Side-chain substitutions in a minibinder against an R3H domain-containing protein

The binder covers a stretch of helices and loops on an R3H domain-containing protein from Acidobacteriota. One end of this surface is largely hydrophobic, while the other is rich in charged and polar side chains. The 87-residue minibinder meets it mainly through its second and third helices.

Target sequence: MSSWNTEAAIDAIGDFLDDLLDAAGFDLEFEISEGEVGVELISPDILVEFEGEDLPLLLENRGELLLALEQLTLEAIRTPHEERYRILFDADDYRLGRIEELQATARVAADKVRSTGIPFHFQPMTSRERRILHLALRDEPGVKSLSEGMAPQRHTVIHPA

Starting binder: GKEYTEEDLKEVEKEIDAMVAAGELKTEQEIANRRIYLIASVIAMKGVFKKLKKIKENEPENRKILIQRLVSTAKELYILIERAAYQ

Predicted complex (target, then binder):
């Protein structure tokens, strides 16, 4: 039975990022927000937002550095797997835009499953992406979503319900 | 290798023992998989910071190499924790 402590997590995130960004020499600053931050579907408890001259490096190549910083931080502070959804890293609304893209894709895929009866398999994806899809689909009639496979092949499948 | 210390191992085993006591790890396989993940995490984190101190920042090629290292390390750890969570 794990216990989640938001204040302790915020402190640990800040300490790790200070050390990592200093060591890497990135011209990036961050701000940590707590509470009901403005990502309605995801509803993270903690939002980490970056700014600075190196923002283009952070966001290039589909945000791979942003996502890597998030993953490394979650590992460094020992975030339990089931609690990782509580923390979101973003910059310039990039993650928000990616979330909206996944939501739109989910709705189109659900429409196809409802009309054809054929299950829809997404490409392999992260647990956060699978969670976004499951939440986006929870109110969609006539379908259900399941995670199938093992990393790195694990993905969401939409089934007729 | 020398990527972690005896103190690191003690902390890993302490974390494992706590998870067992809490009923979060029940089988020898679950314990073994979690140990592998935790040790890999310690090695990866120490390795990242060691590499960062070694690479001189502000040169374009060094920044590309650094970013690629951070990204690849994050992906490797993601795979390990996902497999530990869904086996």
């Amino acid at each position: 039975m794990s216990s989640w402590n938001t204040e302790a997590a915020i402190d640990a995130i800040g300490d790790f990022l200070d050390d990592l960004l200093d060591a890497a020499g990135f011209d990036l600053e961050f701000e940590i927000s707590e509470g009901e931050v403005g990502v309605e579907l995801i509803s993270p408890d903690i939002l980490v937002e970056f700014e600075g001259e190196d923002l283009p490096l952070l966001l290039e190549n589909r945000g791979e550095l942003l996502l890597a910083l998030e993953q490394l931080t979650l590992e460094a502070i020992r975030t339990p797997h089931e609690e990782r959804y509580r923390i979101l890293f973003d910059a310039d609304d990039y993650r928000l835009g990616r979330i909206e893209e996944l939501q739109a894709t989910a709705r189109v895929a659900a429409d196809k499953v409802r009309s054809t009866g054929i299950p829809f398999h997404f490409q392999p994806m992260t647990s956060r992406e699978r969670r976004i899809l499951h939440l986006a689909l929870r109110d969609e009639p006539g379908v259900k979503s399941l995670s199938e496979g093992m990393a790195p092949q694990r993905h969401t499948v939409i089934h007729p319900a | 290798g020398k990527e972690y210390t005896e103190e690191d191992l003690k902390e890993v085993e302490k974390e494992i023992d706590a998870m067992v006591a809490a009923g979060e790890l029940k089988t020898e396989q679950e314990i073994a998989n979690r140990r592998i993940y935790l040790i890999a995490s310690v090695i990866a984190m120490k390795g990242v910071f060691k590499k960062l101190k070694k690479i001189k920042e502000n040169e374009p090629e060094n920044r590309k190499i650094l970013i690629q290292r951070l990204v690849s390390t994050a992906k490797e750890l993601y795979i390990l924790i996902e497999r530990a969570a869904y086996q």

None of these binders was made or tested, so every structure and outcome is a prediction. All substitutions are in the binder. Each design is built on and compared with the baseline, the best design up to that point.

1. What happens when helix 3 receives K64A and I81V? Prediction: The design outperforms the starting binder in silico. Position 64 has no lasting target contact either way. I81 lies against target E75 and R84, whereas V81 meets H81 and R84. The shorter side chain may suit this polar patch, but neither substitution can be credited alone. Both enter the baseline.

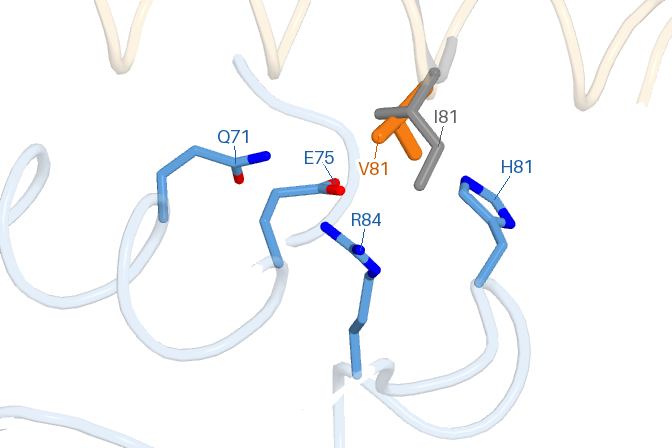
I81V beside target E75, H81 and R84, with the old side chain gray, the new one orange and target residues blue. The close-ups each come from a single predicted structure, whose polar contacts are dashed; the text counts only contacts that most of the models share.

2. How do E24T, in a loop, and V81T fare together? Prediction: Expected affinity is essentially unchanged, and the baseline stands. T24 gives up the glutamate's contacts with target M1 and S2. T81, shaped like valine but bearing a hydroxyl, keeps target H81, leaves R84 and hydrogen-bonds to E75. The effects may be small or may cancel.

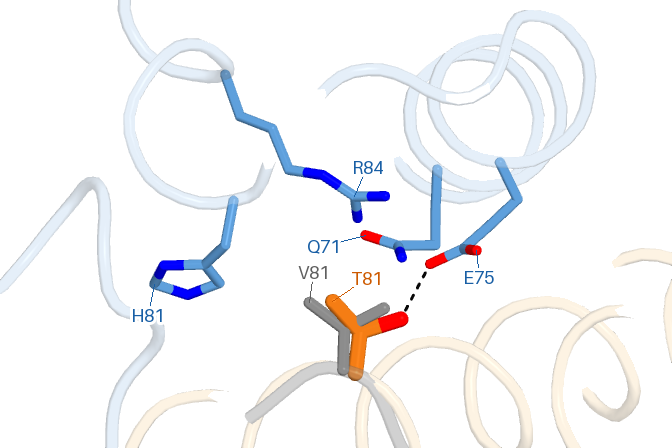
V81T with target Q71, E75, H81 and R84.

3. What does L77K do in helix 3? Prediction: It is expected to reduce affinity sharply and is discarded. Both leucine and lysine rest against target E75, but the lysine forms no salt bridge with it. A long side chain with an unpaired charge is probably costly here.

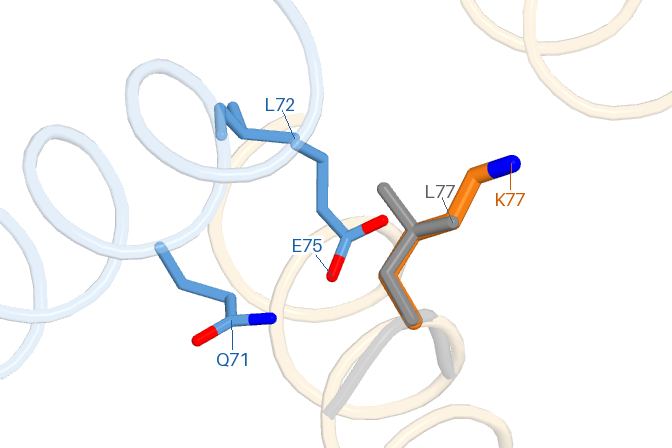
L77K with target Q71, L72 and E75.

4. What follows from V71L, also in helix 3? Prediction: Computed affinity holds level, so valine stays. Leucine keeps the contact with target E64 and reaches L65 too. There seems to be room for the extra carbon, but no reward for it.

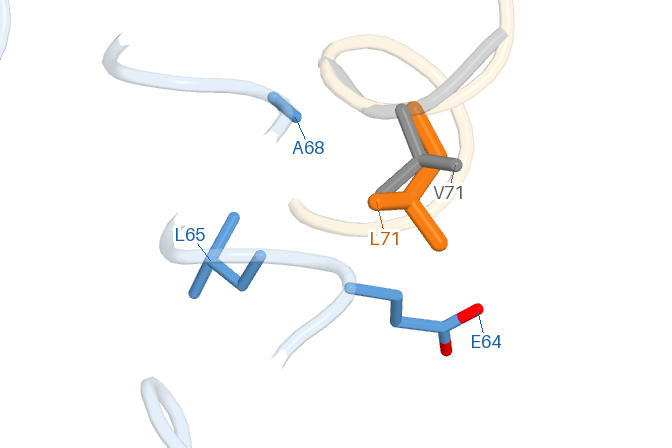
V71L with target E64, L65 and A68.

5. Does K75R in helix 3 make a difference? Prediction: The design ties with the baseline in silico and is not kept. K75 forms a salt bridge with target E64, while arginine finds no stable partner. That bridge apparently contributes little, as is common for solvent-exposed ion pairs.

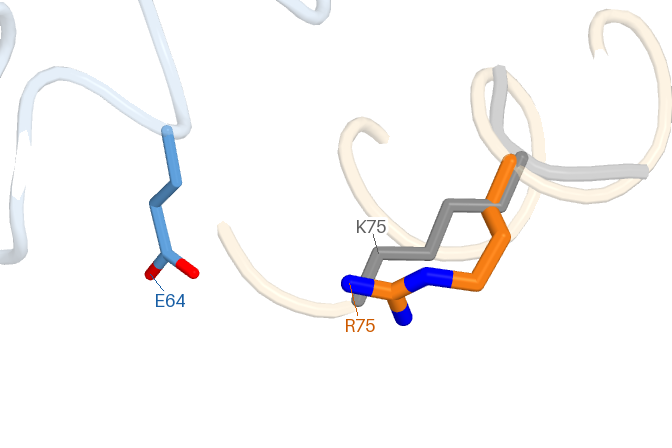
K75R with target E64.

6. How does I79M, further along helix 3, compare? Prediction: There is no clear change in modelled affinity, and isoleucine remains. Methionine adds target A151 to the existing P152 contact, while binder R83 loses its hydrogen bond to the A151 backbone. One may offset the other.

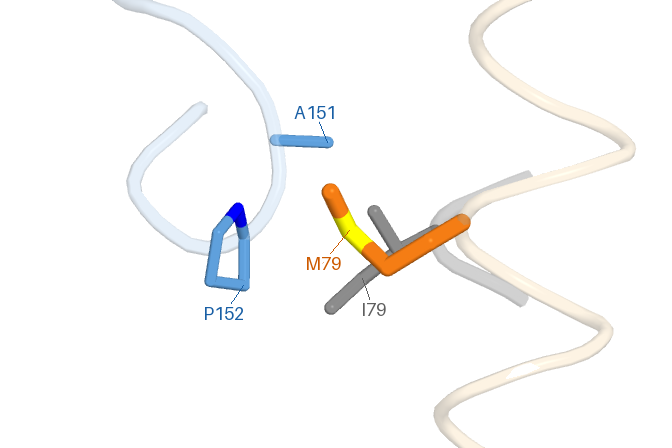
I79M with target A151 and P152.

7. What is the effect of I67M, early in helix 3? Prediction: Predicted affinity is lower, and the design is dropped. I67 nestles among target F26, L57 and L65. Methionine keeps both leucines but trades F26 for E60, suggesting that branched isoleucine fills this hydrophobic patch better than a flexible chain.

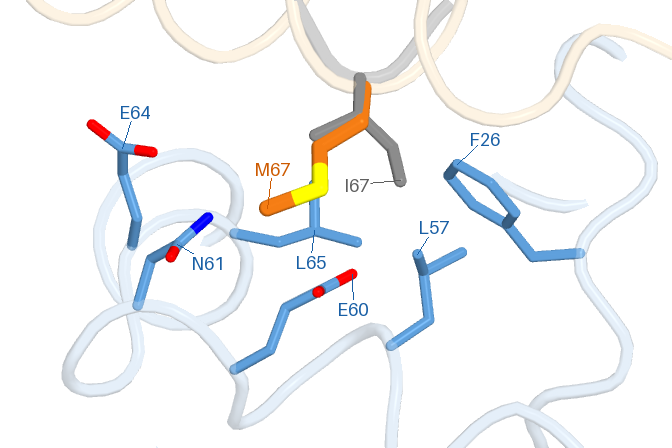
I67M with target F26, L57, E60 and L65.

8. What comes of pairing L52W in helix 2 with A85G in helix 3? Prediction: The pair brings a large predicted loss and is set aside. L52 only grazes target L20, A23 and A24. Tryptophan presses against L20 and A23, while binder F49 loses target D19 and A23. Glycine gives up the alanine's contact with target H81 and tends to weaken helices. Crowding, flexibility or both could be responsible.

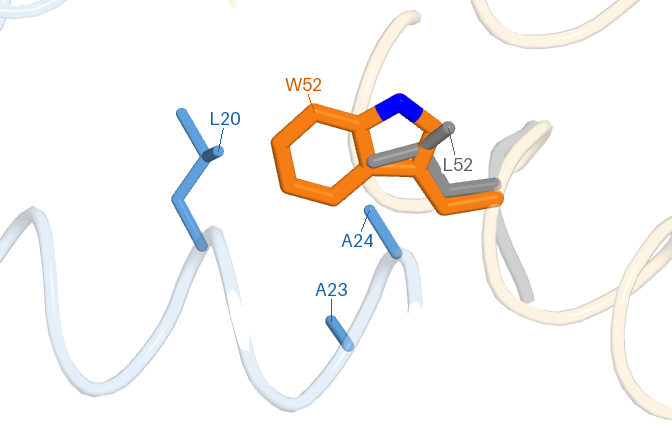
L52W with target L20, A23 and A24.

9. How does helix 2 respond to L38Q and K56R? Prediction: Expected affinity stays about the same, as does the baseline. Position 38 merely brushes target R78 in either form. K56 skims target A23, A24 and G25, whereas arginine rests on A24 and hydrogen-bonds to the D22 and A23 backbone. Such peripheral bonds may do little more than replace bonds to water.

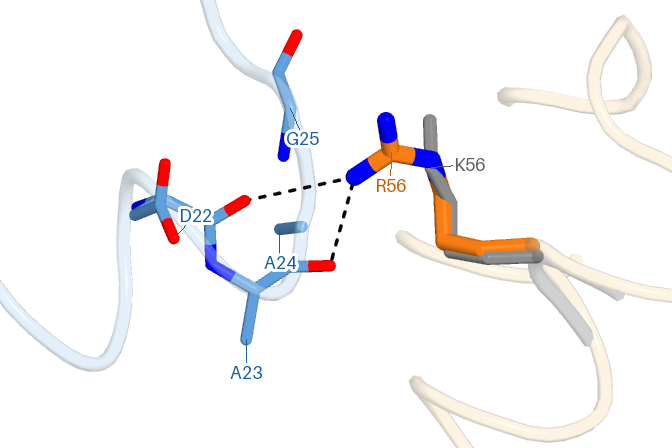
K56R with target D22, A23, A24 and G25.

10. What about I79L? Prediction: The design matches the baseline in silico and is not adopted. Like methionine, leucine touches target A151 as well as P152. This loop appears to accept several medium-sized hydrophobic side chains equally.

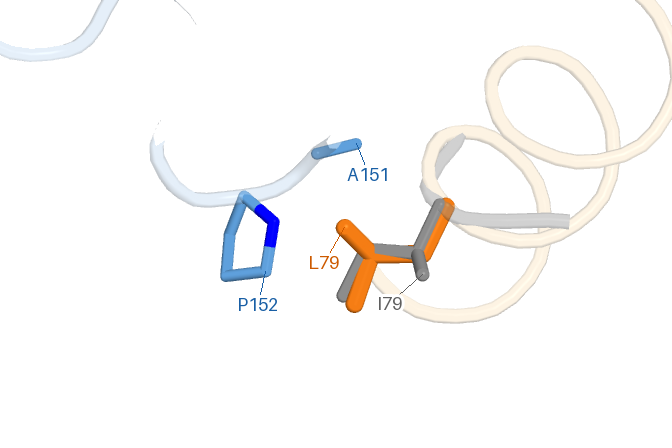
I79L with target A151 and P152.

11. What results from A22L in helix 1 together with V71P? Prediction: Predicted affinity is far lower, and neither is kept. The backbone hydrogen bond between binder position 22 and target M1 disappears, and P71 only grazes target E64. The binder moves on the target, and its Y37 and S41 lose their hydrogen bonds to target E75. Proline distorting helix 3 is a plausible cause, though A22L may contribute.

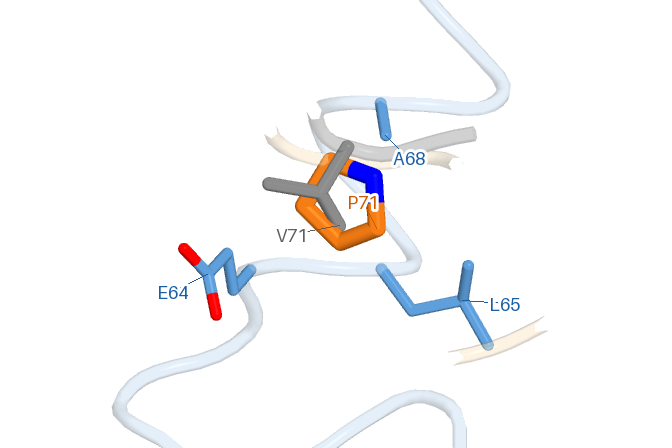
V71P with target E64, L65 and A68.

12. How do K56P in helix 2 and L70F in helix 3 perform? Prediction: The design badly underperforms in silico and is discarded. Proline loses the lysine's light contacts around target A24. Phenylalanine keeps the leucine's contacts with target L20, F26, L65 and L72 and adds A24. A disrupted helix or an overfilled pocket could each explain the result.

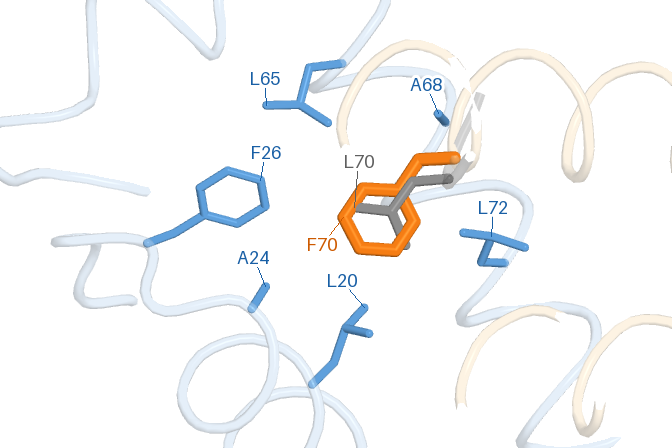
L70F with target L20, A24, F26, L65 and L72.

13. What does F49Y do in helix 2? Prediction: It is expected to enhance affinity and joins the baseline. F49 touches target F16, D19, L20 and A23, while tyrosine keeps only F16. Elsewhere, binder M45 gains target L72 and binder Y37 hydrogen-bonds to target R84, though binder L70 loses target L65. The interface may settle differently, but the local contacts do not explain the improvement.

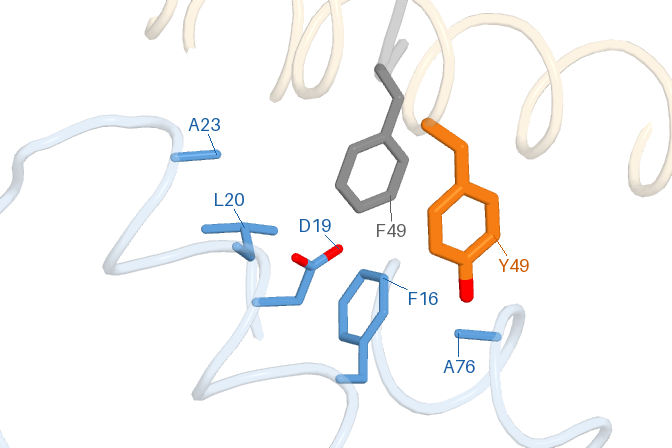
F49Y with target F16, D19, L20 and A23.

14. What happens with Y86N, near the end of helix 3? Prediction: Modelled affinity falls steeply, so tyrosine stays. Y86 lies against target H81 and R154, and asparagine retains only R154. A broad aromatic ring suits the flat faces of histidine and arginine, and a small amide probably cannot span them.

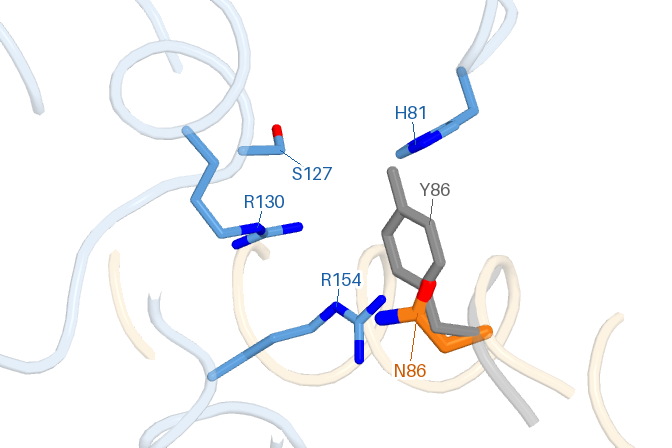
Y86N with target H81, S127, R130 and R154.

15. How does L70Y fare? Prediction: This is a large predicted loss, and it is not carried forward. In the present baseline, L70 rests on target L72. Tyrosine also reaches L20, A24 and L65, but probably forces too much bulk, plus a hydroxyl, into a nonpolar pocket.

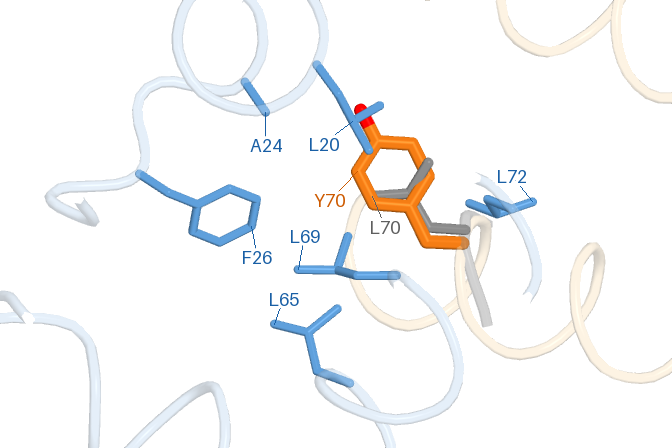
L70Y with target L20, A24, L65 and L72.

16. And L70M? Prediction: The design underperforms in silico by a wide margin, and leucine remains. Methionine adds target L20, L65 and L69 to L72, while binder V71 loses target A68. Since methionine is close to leucine in volume, the pocket seems to select for shape, perhaps because longer side chains nudge helix 3 out of place.

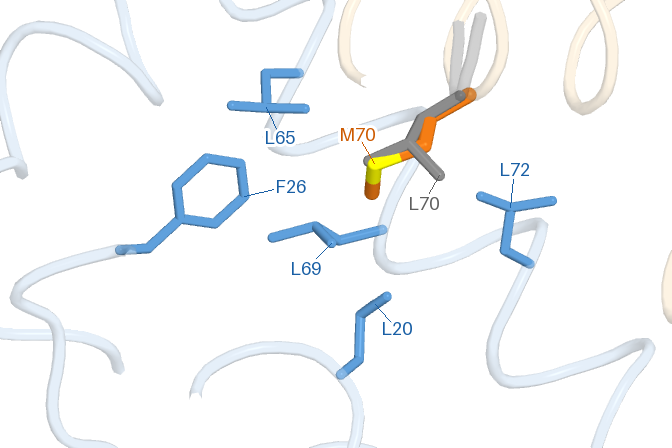
L70M with target L20, L65, L69 and L72.

17. What is the effect of L77A? Prediction: Predicted affinity is higher, and alanine is kept. Unlike leucine, it hardly reaches target E75. Binder Y37 moves from target E75 to H81, hydrogen-bonding to its backbone. Binder R34 forms a salt bridge with target E82, and binder E24 no longer sits near that like charge. Removing bulk may let the surfaces settle more favorably, which also fits the poor result with lysine.

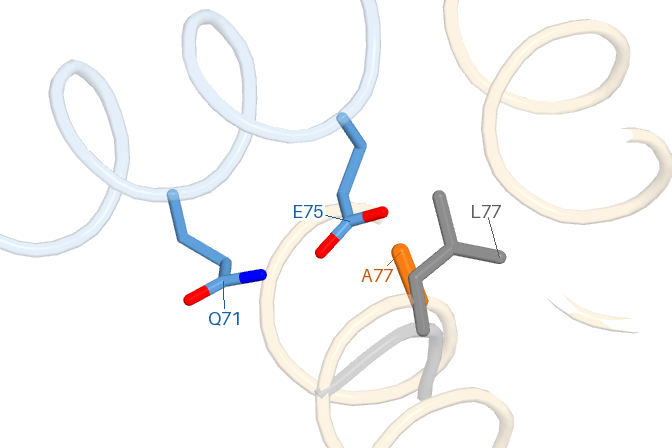
L77A with target Q71 and E75.

The best design overall carries F49Y, K64A, L77A and I81V. It far outperforms the starting binder in silico, and its interface is modelled with confidence.

Final binder: GKEYTEEDLKEVEKEIDAMVAAGELKTEQEIANRRIYLIASVIAMKGVYKKLKKIKENEPENRAILIQRLVSTAKEAYILVERAAYQ

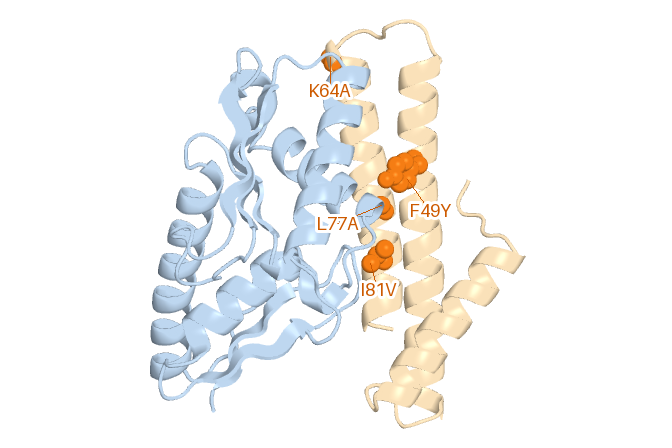
The final complex, with the target pale blue, the binder pale orange and side chains that differ from the start as orange spheres.

Against the target's hydrophobic patch of F26, L57, L65 and L72, the predictions favor branched aliphatic side chains: isoleucine at binder position 67 and especially leucine at 70. Nearby, they prefer tyrosine to phenylalanine at binder position 49, against target F16. Beside target E75, they favor a small, uncharged residue at binder position 77, with valine or threonine acceptable at 81.

At the polar end, they favor keeping the ring of binder Y86 against target H81 and R154. Binder Y78 and E82 also hydrogen-bond to target S127, and that glutamate pairs with target R130, although neither position was varied. Binder positions 71 and 79 accept modest hydrophobic exchanges, and 75 takes lysine or arginine.

The predictions argue against methionine at binder position 67, methionine or aromatic rings at 70, lysine at 77 and asparagine at 86. Designs that put proline or glycine in the contacting helices also fare poorly, though each carries a second substitution. Overall, the predictions favor a close fit of shape over additional contacts.